Engineer: How does a small protein grip a surface where exposed rings sit among charged side chains that are already comfortable in water? That is the problem at this site on a glutaredoxin domain-containing protein from Petrosaviidae.

The target sequence is: MAPRGAPSAAALLRRRTAAPLASAAALLMLLWLSPEPAGAVNSAAAFVQNAVYSNRIAIFSKSYCPYSIRAKRIFRQLQEKPFVVELDRRVDGWEIQNVLLDLVGRSTVPQVFVNGQYIGGSDETVKALKNGQLEKLLGRSRSY

The starting design, a 63-residue minibinder, is: QRILTDEDRHIIRFMRDLKESGKINDFAKEALKAQGDKLGLDFDPDNVTPEILDALLEKVKNA

Computed backbone of the complex, before any changes:
């Protein structure tokens, strides 16, 4: 069995991009391009994919974390209702955190996705709100 | 005594900043109540005293 410290192909394929935000679809596809068989995708990876793609907003959170609460409040202020995954309330929360670590290079909370785009954590969400990027990703351009 | 996670350190820093500022806005009330519920400390979030912050801080460090 390979040591857990050995880098996976997905970890090596994480990109330093010039763009401030990365598509969750691209990041999930990089996981599938790993040398591991496609059938090795675990249920936590499928859950993350479904949470991100089936929801306008997905937040991976811990219910007691102030920065998770800050991220959720930003969307409440925008009158959005995010799909919130409270990792501290799930038996499989640790598996989901491991998927997030492989996917985006961080296992901390919050981890925020909007319309399939990875925003980042709390600081990145605040920045995206302030610079108008968050509203653009939400499709909130004011027509009128 | 337990090993503190990065999340624990962030929470401790958050509480210390509240103590130093003395300003408890609605975000802070919600966050402190969530911590109290997790740690088993019941308090009125509309009446957060320095003693309550100290109690929460000690519970985080020893949880």

Analyst: The structures here are computed, and each verdict on binding is predicted from a modeled interface, not measured.

Engineer: What does Lys38→Val, in the binder's second helix, do?

Analyst: It ranks lower than the start, which remains the current lead. Neither design has a reliable placement on the target, so contacts cannot explain the loss.

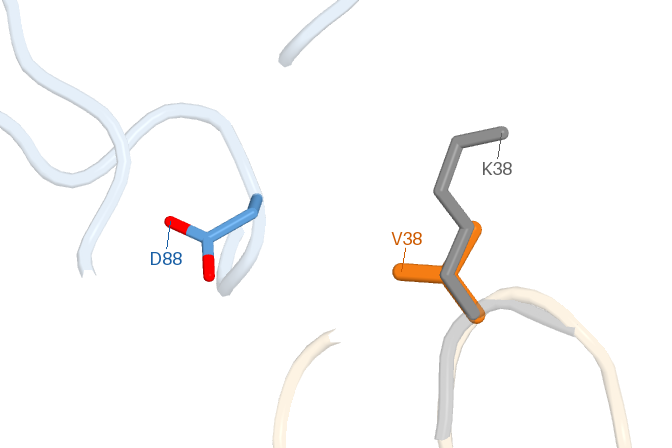
Lys38→Val near target Asp88, with the old binder laid onto the new pose, the old side chain gray, the new one orange and target residues blue. Here and below, any dashes link polar atoms that lie close in one sampled model; the description keeps to bonds found in a majority of the models.

Engineer: And Gln35→Thr, in the same helix?

Analyst: That is a predicted loss, so Gln35 stays. Again, both poses are uncertain. Threonine branches close to the backbone and generally suits helices less well than glutamine, which may contribute.

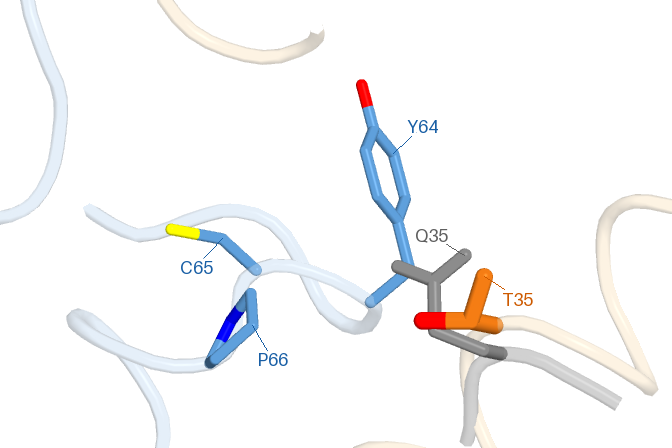
Gln35→Thr with target Tyr64, Cys65 and Pro66.

Engineer: What about Asn25→Asp, in the loop before that helix?

Analyst: It is expected to enhance affinity, and this variant becomes the current lead. The asparagine version has no dependable pose, and Asp25 makes no lasting target contact at this step. A negative charge may suit a site bearing lysine and arginines, but that is only an inference.

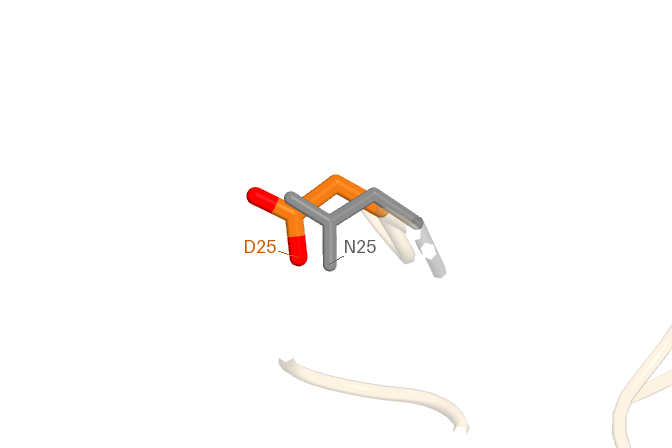
Asn25→Asp, with no target residue close enough to draw.

Engineer: How does Ile11→Pro fare, in the first helix?

Analyst: It ranks lower and is dropped. Ile11 rests against target Tyr64, while proline holds no steady contact. Proline also lacks the backbone NH that a helix uses for hydrogen bonding, so both packing and helix shape may suffer.

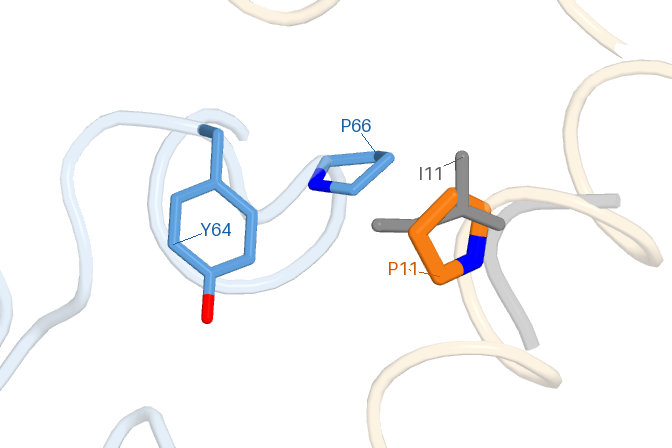
Ile11→Pro with target Tyr64 and Pro66.

Engineer: Further along that helix, what comes of Phe14→Leu?

Analyst: A large predicted loss, so Phe14 stays. Its ring lies against target Pro66, whereas the leucine variant cannot be placed with confidence. Aromatic faces pack well against proline rings, and being hydrophobic is apparently not enough here.

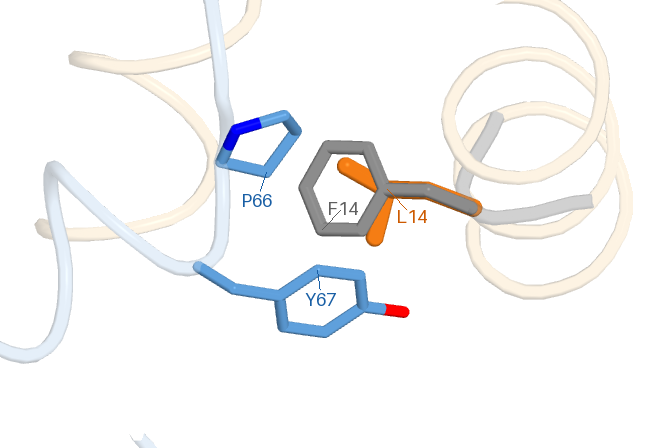
Phe14→Leu with target Pro66 and Tyr67, the variant laid onto the earlier design's pose.

Engineer: Suppose Phe14→Val comes together with Phe27→Trp, in the second helix.

Analyst: That design is far less likely to bind, by the model, and neither change is kept. In the current lead, both phenylalanines touch target Pro66, and Phe27 also nestles against target Ile69, Arg70 and Arg73. The variant has no trustworthy pose. Valine may be too small or tryptophan too bulky, but this step cannot separate them.

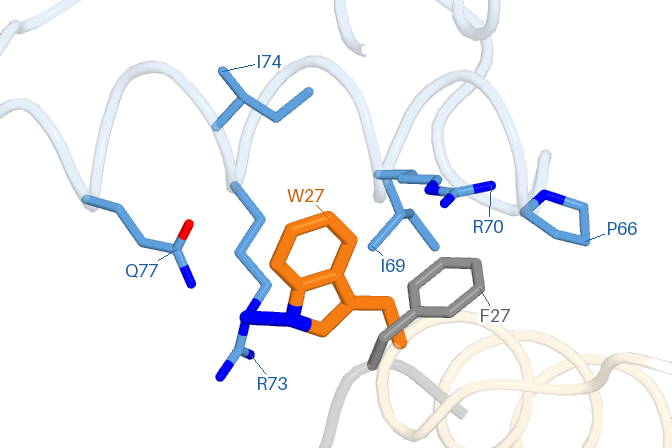
Phe27→Trp with target Pro66, Ile69, Arg70 and Arg73 among its neighbors.

Engineer: What happens with Glu7→Lys, in the first helix?

Analyst: It ranks far higher and becomes the current lead. Glu7 packs against target Lys62, forms a salt bridge with it and hydrogen-bonds to target Tyr64. Lys7 simply lies against Tyr64. However, the pose shifts, and binder Asp6 takes over the salt bridge and hydrogen bond while also packing against Tyr64. Binder Ile11 leaves Tyr64, and binder Glu30 loses its contact with target Ile69 and its salt bridge to target Arg76. Removing the glutamate may let its neighbor engage the same partners in a better overall arrangement.

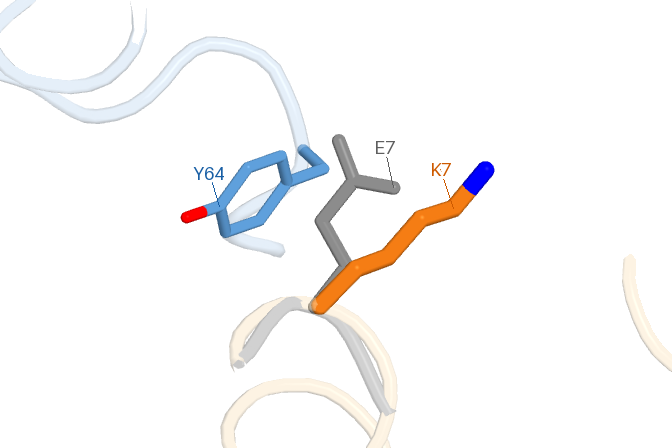
Glu7→Lys with target Tyr64, the old binder laid onto the new pose.

Engineer: And Ser21→Thr, later in that helix?

Analyst: Predicted affinity is about the same, so Ser21 stays. Neither residue keeps hold of the target, which probably leaves the added methyl group little to do.

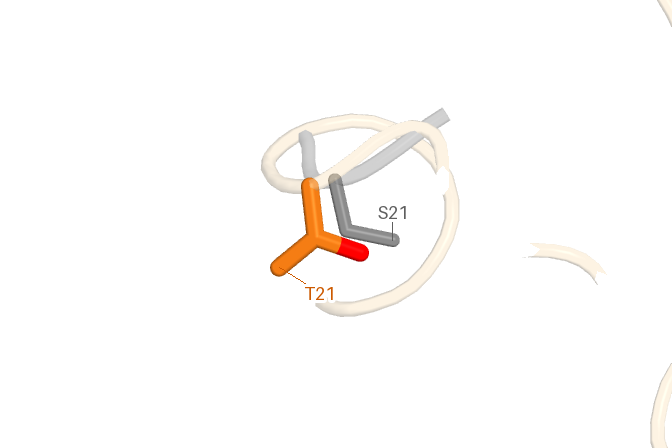
Ser21→Thr, with no target residue near enough to show.

Engineer: What about pairing Asp6→Asn with Ile11→Ala, both in the first helix?

Analyst: The pair is expected to reduce affinity sharply and is set aside. In the current lead, Asp6 engages target Lys62 and Tyr64, and Ile11 now sits against target Pro66. The variant's placement is uncertain. Asparagine lacks the charge for a salt bridge and alanine offers less packing surface, so either or both could be responsible.

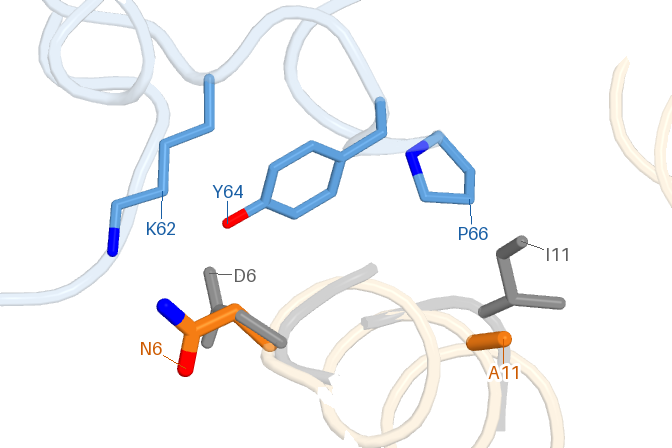
Asp6→Asn and Ile11→Ala with target Lys62, Tyr64 and Pro66.

Engineer: How does Leu53→Ile compare, in the third helix?

Analyst: It ranks about level, and the current lead stands. Neither side chain has a steady partner on the target, and the swap preserves size and hydrophobicity.

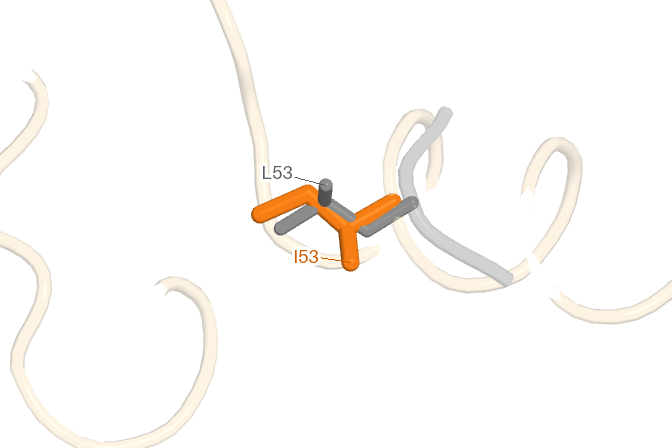
Leu53→Ile, with no target residue within drawing range.

Engineer: Back in the second helix, what does Glu30→Met do?

Analyst: The model makes it less likely to bind, so Glu30 is retained. Glutamate forms a salt bridge with target Arg73. Methionine still touches that arginine, but neutral packing seems a poor substitute for pairing with its charge.

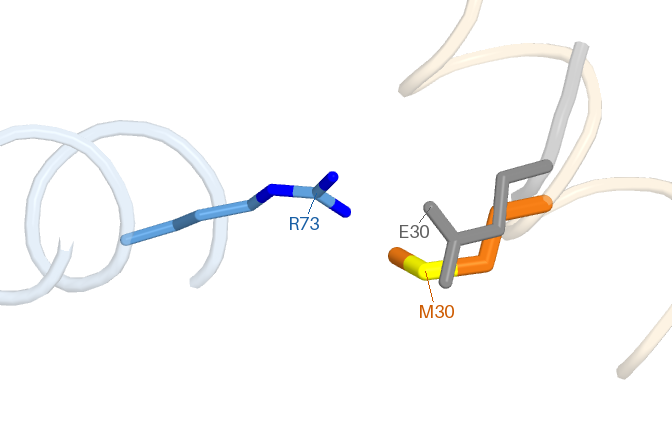
Glu30→Met with target Arg73.

Engineer: And Ala31→Tyr in the second helix, with Leu57→Ile in the third?

Analyst: Together they give a predicted gain, and both enter the current lead. Ala31 has no stable target contact, whereas Tyr31 reaches target Pro66, and binder Ile11 loses its contact with that proline. Position 57 has no steady target partner before or after. The new ring is the more plausible cause, though neither change appears alone.

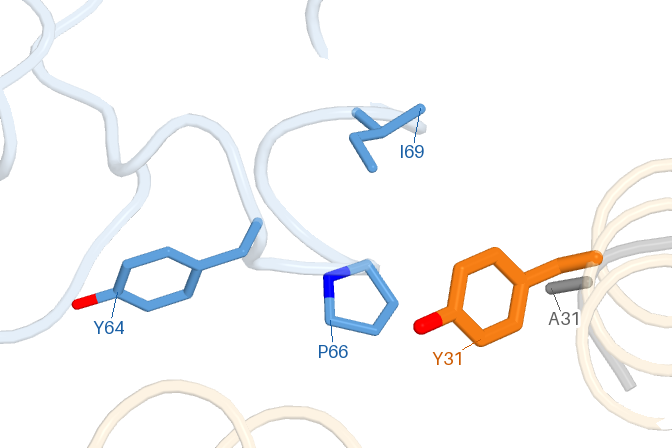
Ala31→Tyr with target Tyr64, Pro66 and Ile69.

Engineer: What follows from Asp17→Met, in the first helix?

Analyst: It is expected to reduce affinity, so Asp17 stays. Aspartate both touches target Tyr67 and hydrogen-bonds to it, while methionine keeps only the packing. This suggests that the polar interaction matters.

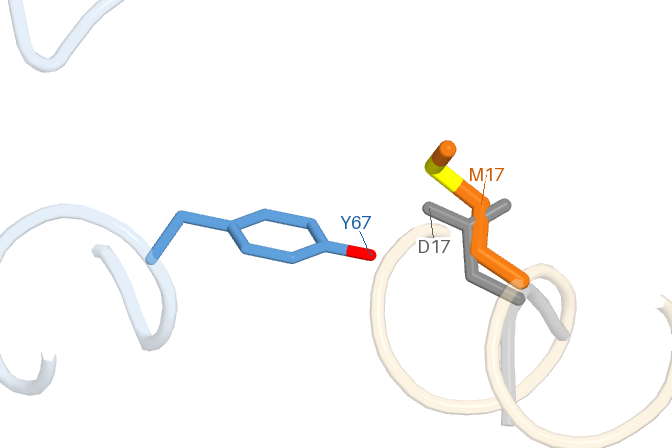
Asp17→Met with target Tyr67.

Engineer: How about Lys7→Ala, in the same helix?

Analyst: The ranking hardly moves, and Lys7 is kept. Alanine lies against target Tyr64 as lysine does. The earlier predicted gain at this position therefore probably owes more to removing glutamate than to adding a positive charge.

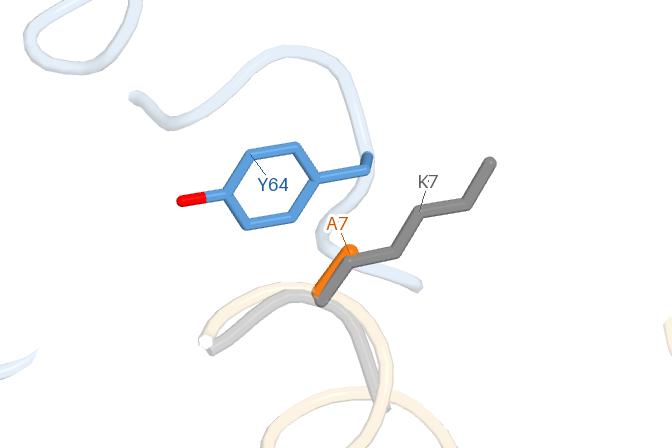
Lys7→Ala with target Tyr64.

Engineer: What does Glu30→Asp give, in the second helix?

Analyst: No clear predicted gain or loss, so Glu30 remains. The shorter acid still forms the salt bridge with target Arg73. Taken with the methionine step, this suggests that charge matters more than length here.

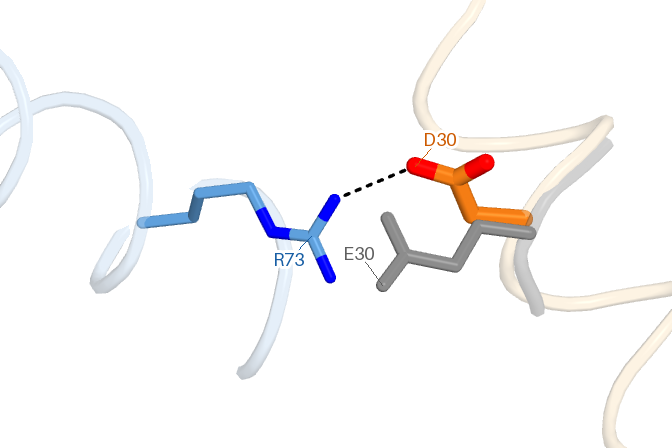
Glu30→Asp with target Arg73.

Engineer: And next to it, Tyr31→Phe?

Analyst: It is about as likely to bind, by the model, and Tyr31 stays. Either ring rests on target Pro66, so the hydroxyl appears dispensable.

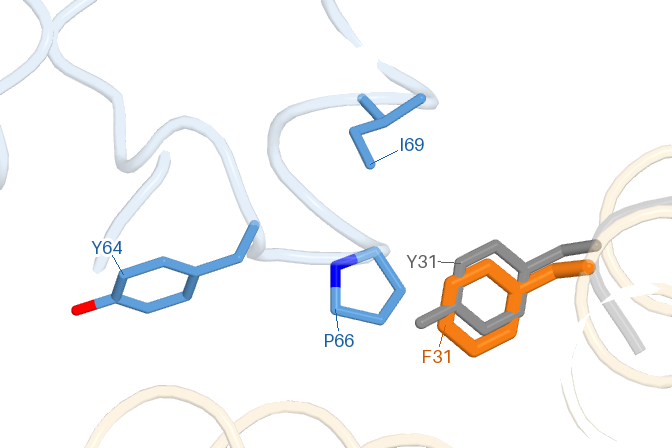
Tyr31→Phe with target Tyr64, Pro66 and Ile69.

Engineer: Which design comes out best overall?

Analyst: The one carrying Glu7→Lys, Asn25→Asp, Ala31→Tyr and Leu57→Ile. It ranks far higher than the start, and its interface is predicted with confidence.

Its sequence is: QRILTDKDRHIIRFMRDLKESGKIDDFAKEYLKAQGDKLGLDFDPDNVTPEILDALIEKVKNA

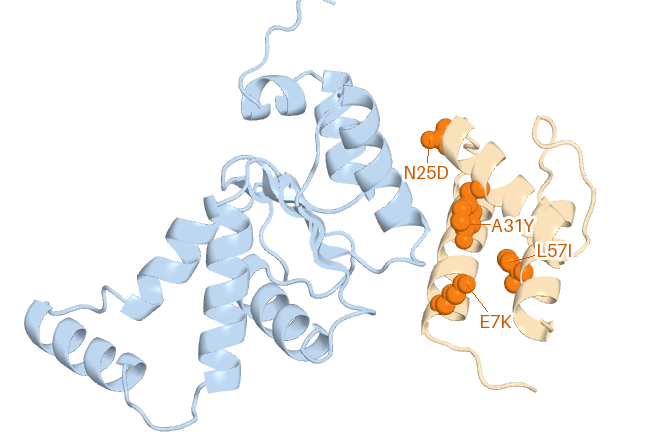
The whole final complex, with the target pale blue, the binder pale orange and side chains that differ from the start as orange spheres.

Engineer: So what does this target want from a binder?

Analyst: The predictions favor aromatic rings gathered around target Pro66. Binder Phe14 covers that proline and target Tyr67, and binder Phe27 spans the proline and target Ile69, Arg70 and Arg73. Tyrosine or phenylalanine serves at binder position 31. Binder His10 lies against target Tyr64 and Cys65, though no step tests it.

Around this center, they favor acids with specific partners. Binder Asp6 meets target Lys62 and Tyr64, binder Asp17 hydrogen-bonds to target Tyr67, and either acid at binder position 30 pairs with target Arg73. In the final model, binder Asp25 also forms a salt bridge with target Arg70. Acid is not welcome everywhere, however, since binder position 7 does better with lysine than glutamate, and alanine does about as well as lysine.

In the binder, the predictions argue against proline at position 11, a smaller aliphatic side chain in place of Phe14, and methionine in place of the acids at 17 and 30.